# Design review: an antibody Fv against a Planctomycetota response regulator

Target response regulator, possibly one domain of the protein: MNNILIVDDECQIREVIKFFLEKQGYRIFEASNGFKAIELCKLNEFDAVIADIYMPGMDGIKFIEELLKFSPKTKVIAISGGEQCHFFSSGLPLASAMHRGALYSLKKPINMEELLNIIKEIVVSES

Starting Fv: VH: QVQLQQPGAELVKPGASVKLSCKASGYSFLFSNMHWVKQRPGHGLEWIGEIDLRSGFTNYNEKIQKKATLTADKSSSTAFMQLSSLTSEDSAVYYCARLNRVRRDYVWGAGTTVTVSS VL: DILLTQSPAILSVSPGERVSFSCRASQSVYLRLHWYQQRTNGSPRLLIKYVNDLMSGIPSRFSGSGSGTDFTLSINSVESEDIANYYCQQTYSSPLTFGSGTKLEIK

Computed backbone of the complex, before any changes:
């Protein structure tokens, strides 16, 4: 039994991911921002967290950093907008979500088969 | 099972460069970082840096003189560390250690002993 | 850099005694503190990850505790095979750092 949290401010993206993963037998929780996601992570244990890096308010990098302070074993898959993942962007952190502790990153638009394969690898390692 | 193969020893002259290899067997770079650690005789462990084996992203110890360049070759499952401008203070055992981010475990190589001597 | 201070530098005990290794961080590393064993001529071996998560294959006589800045590794009944250097490591902040180590000796 595997609980997955989806953190993304775009409802349509969450709905597509949720529909796809629920068909595979996963239980899906949702948060539209990092603050709500932190609240859910304090009340629940998730086998994986799928988090958008670029969100209004608490951005995904800050969310990952805060999450892993109290739950360092939580497995995070980062979702990134392609060109905005540039390390040398002016005024942005030089480090990626991977440097902050994410397990894997995926570019939008999300390849759902790739996402599923990553989640399956995570679940296999839990047994 | 993941195993890391490192050459046992390298003898080099001062001022030269050396490229140390760390060959992984047993599968996927998907969730792996390769860390490199230096240990001089009679000293503790010093972290040099790491490389994400999938993306190639590197993170180096910024508090020491940079002598190391980390690379990886996905096709051969081999990580490399090139040490440049060697001095006697670079004589040490250099370990590679593979972190699997999902299992949260490290597998350590046996280390390569680098001796810098005229 | 986060400094990890290990004390004492040498622990000398009799077989069967309980021992504790101290590691103090110069600032909070939360739960990202790990313990390694290194026997003479051996590679470091991860014993405990994330303060108290014992690695598979490590005897149950090893345990860890602490949080924030103060951490302890314990062996509740020392055996001769435990002769080694013990290091703590933090992975909260770059650069990753190791403590100076504590050598365990058996009388």
């Amino acid at each position: 039994m595997n609980n997955i949290l989806i953190v993304d401010d775009e409802c349509q993206i969450r709905e597509v991911i949720k529909f796809f993963l629920e068909k595979q037998g996963y239980r899906i929780f949702e948060a539209s921002n990092g603050f709500k996601a932190i609240e859910l992570c304090k009340l629940n244990e998730f086998d994986a967290v799928i988090a958008d890096i670029y969100m209004p308010g608490m951005d995904g990098i800050k969310f990952i950093e805060e999450l892993l302070k109290f739950s360092p074993k939580t497995k995070v898959i980062a979702i990134s907008g392609g060109e905005q993942c540039h390390f040398f962007s002016s005024g942005l952190p030089l480090a990626s979500a991977m440097h902050r502790g994410a397990l894997y990153s995926l570019k939008k638009p999300i390849n759902m088969e790739e996402l599923l394969n990553i989640i399956k690898e995570i679940v296999v390692s839990e047994s | 099972q993941v195993q890391l193969q490192q050459p046992g020893a390298e003898l080099v002259k001062p001022g030269a460069s050396v490229k140390l290899s760390c060959k992984a067997s047993g599968y996927s770079f998907l969730f792996s970082n390769m860390h490199w650690v230096k240990q001089r005789p009679g000293h503790g462990l010093e972290w040099i840096g790491e490389i994400d084996l999938r993306s190639g992203f590197t993170n180096y110890n910024e508090k020491i003189q940079k002598k190391a360049t980390l690379t990886a070759d996905k096709s051969s499952s081999t990580a490399f560390m090139q040490l440049s401008s060697l001095t006697s203070e670079d004589s040490a055992v250099y370990y590679c250690a593979r972190l699997n981010r999902v299992r949260r475990d490290y597998v350590w190589g046996a280390g390569t002993t680098v001796t810098v001597s005229s | 850099d986060i400094l990890l201070t290990q004390s004492p530098a040498i622990l000398s005990v009799s077989p069967g005694e309980r021992v504790s290794f101290s590691c103090r961080a110069s600032q909070s590393v939360y739960l990202r503190l790990h313990w390694y064993q290194q026997r003479t001529n051996g590679s470091p071996r991860l014993l405990i990850k994330y303060v108290n998560d014992l690695m598979s294959g490590i005897p149950s006589r090893f345990s860890g505790s602490g949080s924030g800045t103060d951490f302890t590794l314990s062996i509740n009944s020392v055996e001769s095979e435990d002769i080694a250097n013990y290091y703590c490591q933090q992975t909260y902040s770059s650069p990753l750092t190791f403590g100076s180590g504590t050598k365990l000796e058996i009388k």

The site spans a lysine-rich stretch from Leu68 to Lys75, a helix carrying Leu94 to His99, the loop and strand from Gly101 to Ser105, and a helix carrying Ile118 to Ser125. Target residues have no prefix, while H: and L: mark the binder's heavy and light chains. Numbering is sequential along each chain.

All structures and binding effects here are computed, not measured. Each candidate is built on and compared with the working design, the best so far.

## L:tyrosine 92 to proline

Following this mutation, the Fv is predicted to bind more weakly. L:Tyr92, in CDR-L3, lies against Lys69, whereas the proline variant cannot be placed reliably. Proline removes the aromatic ring and restricts the backbone, either of which could matter. Tyrosine stays.

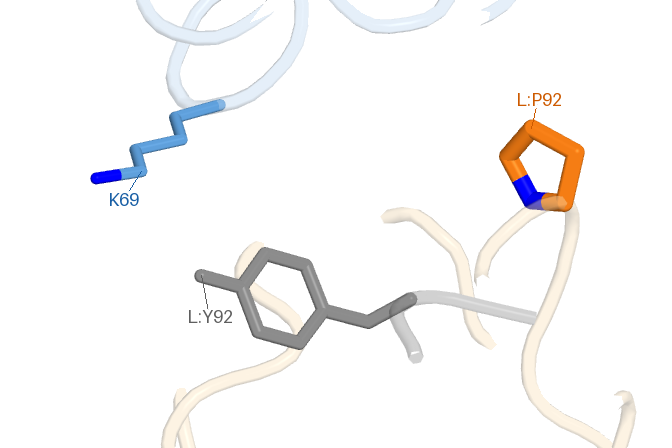
L:tyrosine 92 to proline near Lys69, overlaid on the earlier pose, with the old side chain gray, the new one orange and the target blue. The close-ups each come from a single predicted structure, whose polar contacts are dashed; the text follows the consensus of the predictions, so the two can differ.

## H:arginine 101 to leucine

With leucine here, the modelled Fv binds more loosely. H:Arg101, in CDR-H3, rests on Leu103 and hydrogen-bonds to its backbone. Leucine's side chain cannot donate that bond, which may be why the candidate has no dependable pose. Arginine is retained.

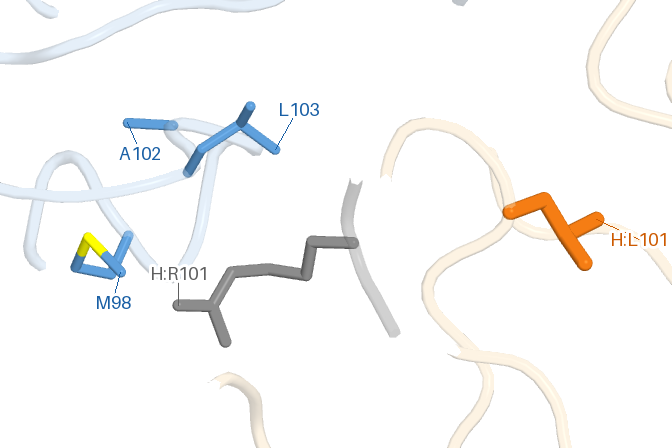
H:arginine 101 to leucine, overlaid on the earlier pose, with Met98, Ala102 and Leu103.

## H:arginine 54 to tyrosine, H:arginine 103 to tyrosine, L:tyrosine 92 to leucine

Together these mutations hurt predicted binding and are dropped. Beforehand, H:Arg54 in CDR-H2 contacts Tyr104 and hydrogen-bonds to Ser105, H:Arg103 in CDR-H3 grazes Ser125, and L:Tyr92 meets Lys69. The candidate's placement is uncertain, so the loss cannot be traced to one mutation.

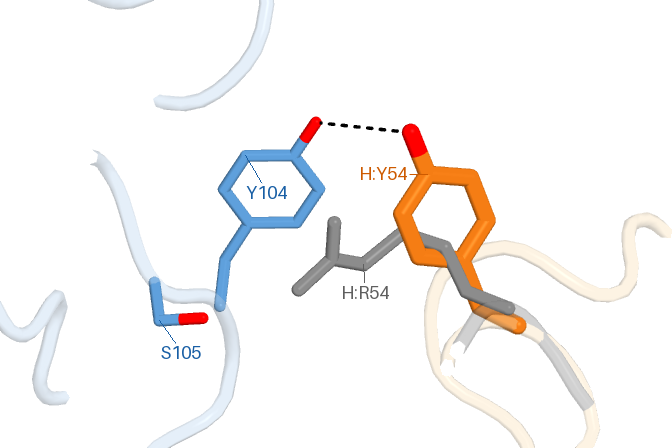
H:arginine 54 to tyrosine, with Tyr104 and Ser105.

## L:arginine 32 to leucine

In silico, this mutation should raise affinity greatly. L:Arg32, in CDR-L1, only brushes Leu68, Pro72 and Arg100, while leucine settles against Leu68 and Pro72. A nonpolar side chain probably suits this patch better than a positive charge near Arg100 and several lysines. Although L:Tyr92 loses its packing against Lys69, this becomes the working design.

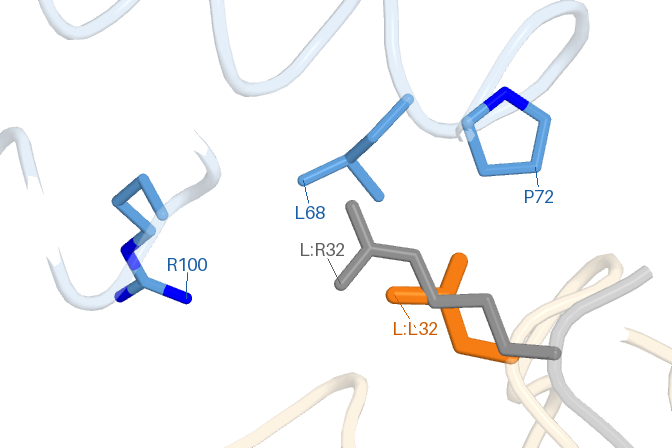
L:arginine 32 to leucine, with Leu68, Pro72 and Arg100.

## H:leucine 30 to tryptophan, L:leucine 31 to proline, L:leucine 96 to tyrosine

Against the working design, this candidate is predicted to be far weaker and is set aside. H:Leu30 in CDR-H1 touches Tyr104, L:Leu31 in CDR-L1 touches Pro72, and L:Leu96 in CDR-L3 has no persistent target contact. No trustworthy pose emerges after mutation. Added bulk or a proline-distorted loop could be responsible.

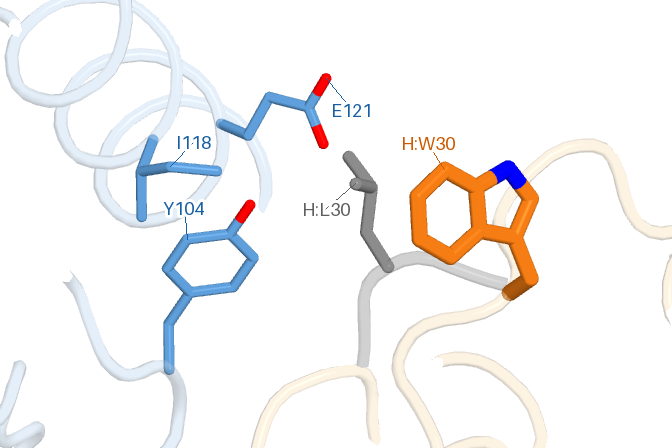
H:leucine 30 to tryptophan, overlaid on the earlier pose, with Tyr104, Ile118 and Glu121.

## H:arginine 54 to phenylalanine

Following this mutation, the Fv is expected to bind about as strongly as before. Arginine leans on Tyr104, but phenylalanine finds no lasting partner. The pose shifts and H:Arg104 gains a hydrogen bond to the Pro72 backbone, perhaps offsetting the loss. The working design is unchanged.

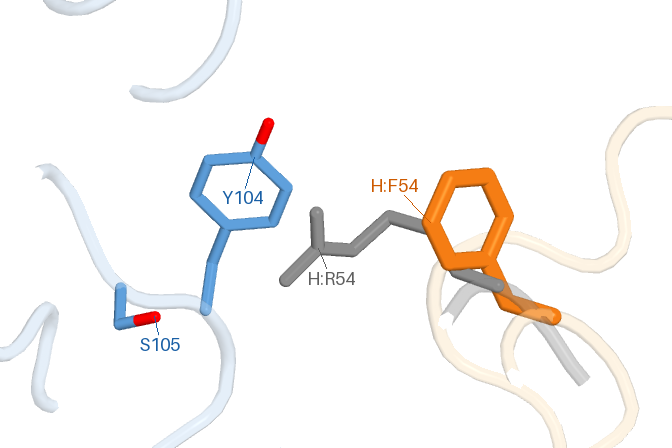
H:arginine 54 to phenylalanine, with Tyr104 and Ser105.

## H:leucine 30 to arginine, H:leucine 99 to glutamate

Once both are introduced, the modelled Fv binds more tightly. H:Arg30 keeps the Tyr104 contact and adds a salt bridge to Glu121, as its long stem and charged tip allow. Position H:99, in CDR-H3, has no stable target contact before or after. Elsewhere, H:Arg54 gains hydrogen bonds to Ser105, and the H:Thr58 backbone bonds to His99. The salt bridge is a plausible cause, though it is not tested alone. Both mutations are carried forward.

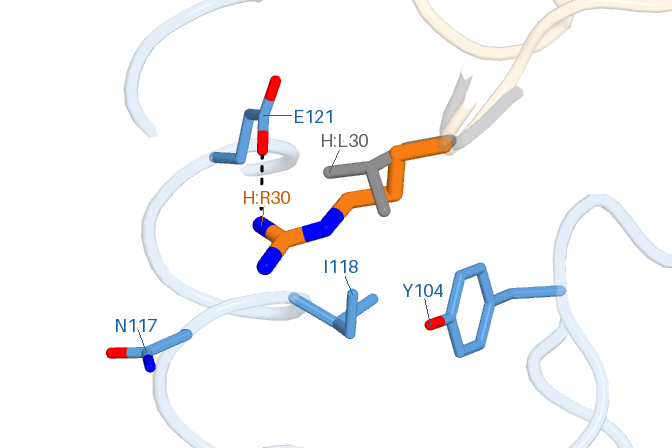
H:leucine 30 to arginine, with Tyr104, Asn117, Ile118 and Glu121.

## H:phenylalanine 57 to threonine, L:aspartate 53 to glutamate, L:tyrosine 92 to glutamate

This combination badly hurts predicted binding and is discarded. H:Phe57, in CDR-H2, covers Leu94, Ala95 and Met98, whereas threonine merely skims His99. In CDR-L2, L:Glu53 preserves aspartate's salt bridge to Lys73 and also packs against it. Position L:92 goes from faint contact with Lys69 and Arg100 to Arg100 alone. Uncovering the hydrophobic helix face seems the likeliest cost, and a hydrogen bond gained from H:Arg101 to the Leu103 backbone does not rescue the candidate.

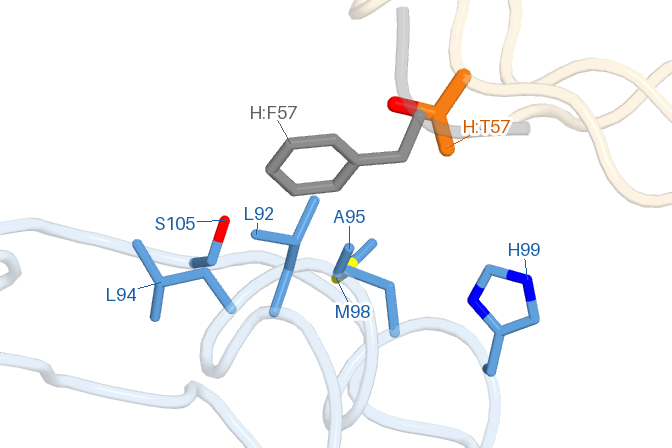
H:phenylalanine 57 to threonine, with Leu94, Ala95, Met98 and His99.

## L:aspartate 53 to leucine, L:tyrosine 92 to glycine

In silico, this pair should lower affinity sharply. Leucine cannot reproduce the salt bridge from L:Asp53 to Lys73. Glycine removes a ring that lightly touches Lys69 and Arg100, and may loosen CDR-L3. With no reliable pose, either explanation remains possible, and neither mutation is kept.

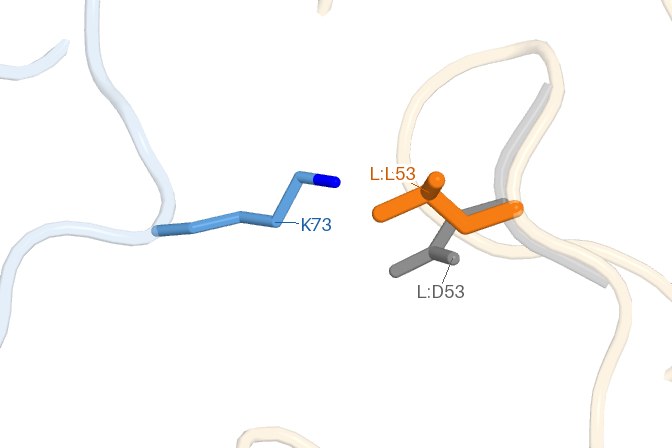
L:aspartate 53 to leucine, overlaid on the earlier pose, with Lys73.

## H:arginine 30 to serine, H:aspartate 52 to glutamate

Relative to the working design, predicted binding is weaker. Serine hardly reaches Glu121, giving up arginine's salt bridge and its Tyr104 contact. Position H:52, in CDR-H2, trades a marginal contact with Met98 for one with Leu103. As the pose shifts, H:Arg54 loses its Ser105 bonds and H:Phe57 leaves Leu94, while H:Arg101 bonds to the Ala102 backbone and H:Val102 meets Lys75 and Ser125. The result fits a useful role for H:Arg30 without isolating it. The pair is dropped.

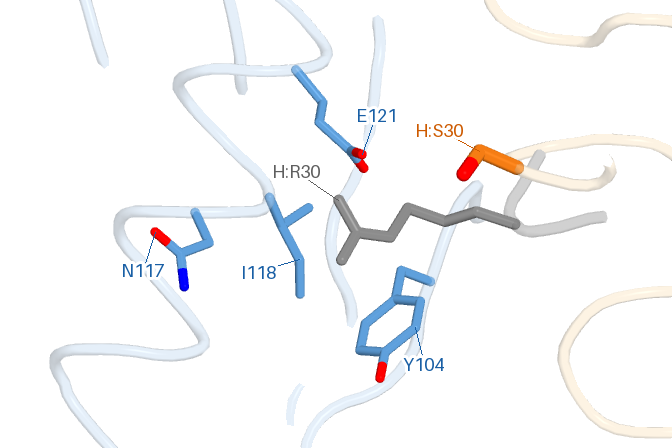
H:arginine 30 to serine, with Tyr104, Asn117, Ile118 and Glu121.

## H:phenylalanine 31 to asparagine

Following this mutation, the Fv is predicted to bind far more weakly. H:Phe31, in CDR-H1, nestles among Leu103, Tyr104, Ile118 and Glu121. The smaller, polar asparagine probably cannot fill this largely hydrophobic surface, and the variant finds no convincing placement. Phenylalanine stays.

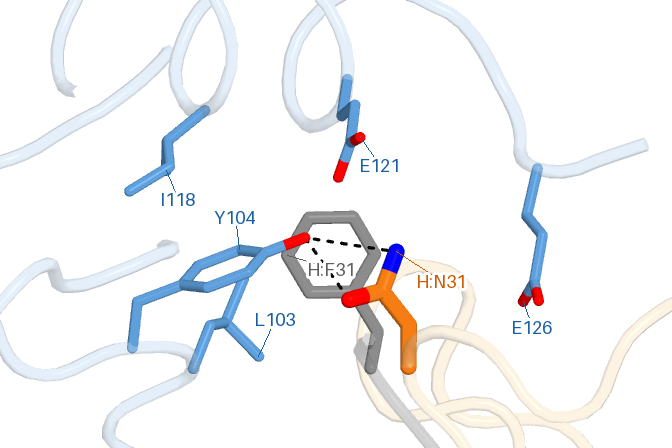
H:phenylalanine 31 to asparagine, with Leu103, Tyr104, Ile118 and Glu121.

## H:asparagine 33 to serine, H:aspartate 52 to histidine, H:arginine 54 to aspartate

With these in place, the modelled Fv binds much as before. H:His52 packs against Met98, which aspartate only grazed. H:Asp54 loses arginine's Ser105 bonds and most of its Tyr104 contact. Position H:33, in CDR-H1, has no steady partner on the target either way. H:Val102 gains Ser125, while H:Arg101 loses packing on Met98 and Leu103. Gains and losses appear to cancel, and the working design stands.

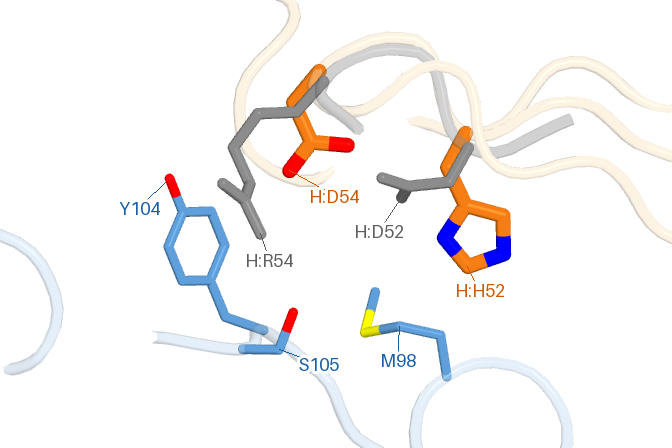
H:arginine 54 to aspartate and H:aspartate 52 to histidine, with Met98, Tyr104 and Ser105.

## H:aspartate 52 to histidine, H:arginine 54 to aspartate, H:arginine 104 to aspartate

This set helps predicted binding, and all three mutations enter the working design. H:His52 now lies against both Met98 and Tyr104. H:Asp54 gives up the Ser105 bonds but contacts Tyr104 and hydrogen-bonds to it. In CDR-H3, H:Arg104 touched Lys73 and bonded to its backbone, whereas aspartate makes no lasting contact. H:Arg101 leaves Met98 and bonds to the backbones of Gly101 and Ala102, and L:Asp53 adds packing against Lys73.

Removing positive charge near the target's lysines may explain the gain. However, the preceding candidate also carried H:Ser33, so the comparison does not isolate H:Asp104.

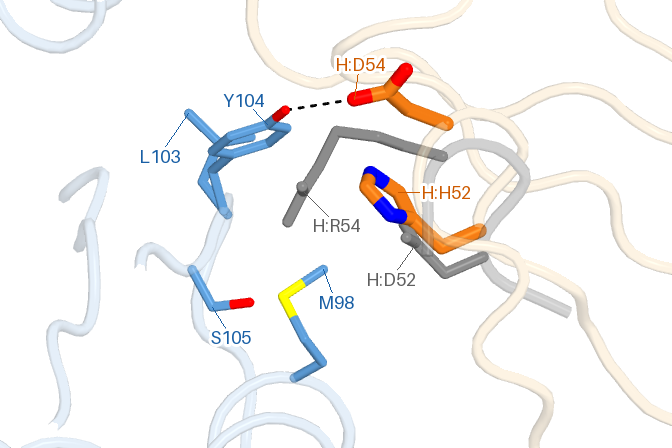
H:arginine 54 to aspartate and H:aspartate 52 to histidine, with Met98, Leu103, Tyr104 and Ser105.

## H:asparagine 59 to tyrosine, H:arginine 101 to glycine, L:tyrosine 30 to glutamate

In silico, these mutations should lower affinity greatly, so none is adopted. H:Tyr59 in CDR-H2 still meets His99, and L:Glu30 in CDR-L1 still meets Lys69. H:Gly101 loses arginine's bonds to Gly101 and Ala102 and only skims Lys75 and Leu103. H:Trp47 and H:Glu50 pick up His99, but H:Arg30 leaves Tyr104 and Ile118, and H:His52 leaves Tyr104. Losing arginine's grip on the backbone is a likely contributor, consistent with the earlier leucine variant.

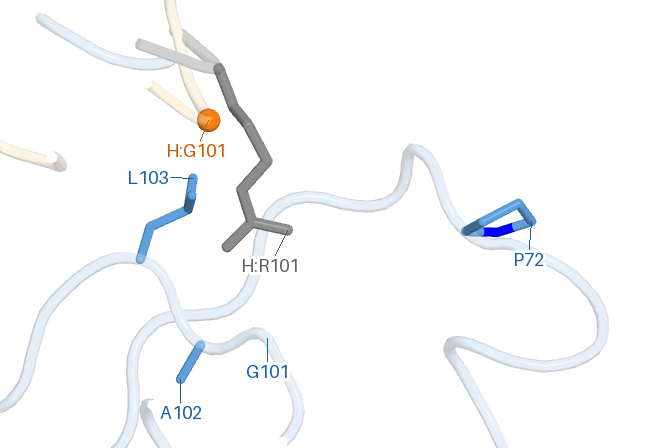
H:arginine 101 to glycine, with Pro72, Gly101, Ala102 and Leu103.

## L:tyrosine 30 to phenylalanine, L:tyrosine 50 to alanine, L:tyrosine 92 to glycine

Compared with the working design, computed binding is far weaker. L:Phe30 preserves the Lys69 contact. In CDR-L2, L:Tyr50 spans Pro72 and Lys73, but alanine reaches only Pro72. L:Tyr92, which is back against Lys69 in the working design, loses that contact as glycine. H:Phe31 gains Ile122, yet stripping two rings from the light chain probably costs much more. The candidate is set aside.

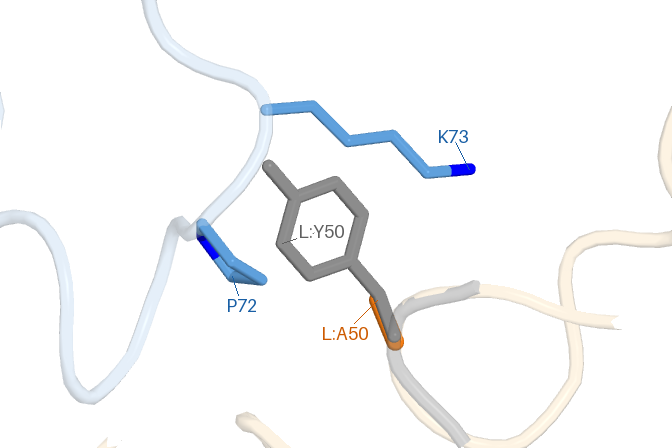
L:tyrosine 50 to alanine, with Pro72 and Lys73.

## The resulting design

Best design overall: VH: QVQLQQPGAELVKPGASVKLSCKASGYSFRFSNMHWVKQRPGHGLEWIGEIHLDSGFTNYNEKIQKKATLTADKSSSTAFMQLSSLTSEDSAVYYCARENRVRDDYVWGAGTTVTVSS VL: DILLTQSPAILSVSPGERVSFSCRASQSVYLLLHWYQQRTNGSPRLLIKYVNDLMSGIPSRFSGSGSGTDFTLSINSVESEDIANYYCQQTYSSPLTFGSGTKLEIK

It differs from the start by H:Arg30, H:His52, H:Asp54, H:Glu99, H:Asp104 and L:Leu32. Its predicted binding is far better, and its interface is modelled with confidence.

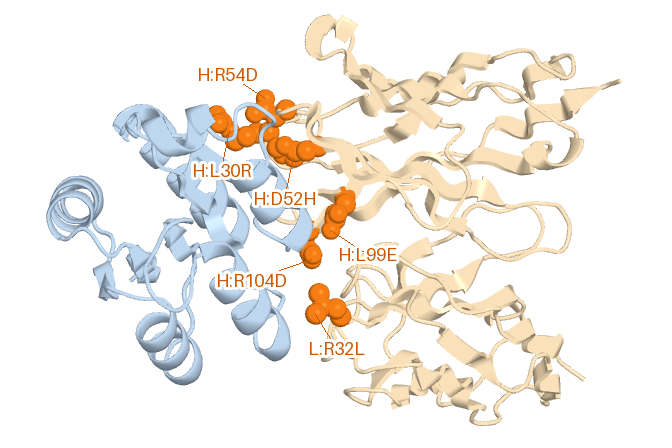
The final complex, with the target pale blue, the binder pale orange and side chains that differ from the start as orange spheres.

## What this target wants

On the heavy chain, the predictions favor phenylalanine at H:31 against Leu103, Tyr104 and Ile118, and arginine at H:101 to donate hydrogen bonds to the Gly101 to Leu103 loop. Single mutations support both. Combined mutations suggest an aromatic ring at H:57 over Leu94, Ala95 and Met98, and a long positive side chain at H:30 reaching Glu121. Position H:54 is more tolerant, and aspartate there is favored in company with H:His52 and H:Asp104.

On the light chain, the clearest predicted preference is leucine over arginine at L:32, beside Pro72. Less direct evidence favors an acid at L:53 for Lys73 and tyrosines at L:50 and L:92 lying along the lysines.

The predictions argue against shrinking the aromatic contacts, removing the salt bridges, or placing arginine near Pro72 and Lys73. Both candidates that put proline into a light-chain loop are also predicted to bind more weakly.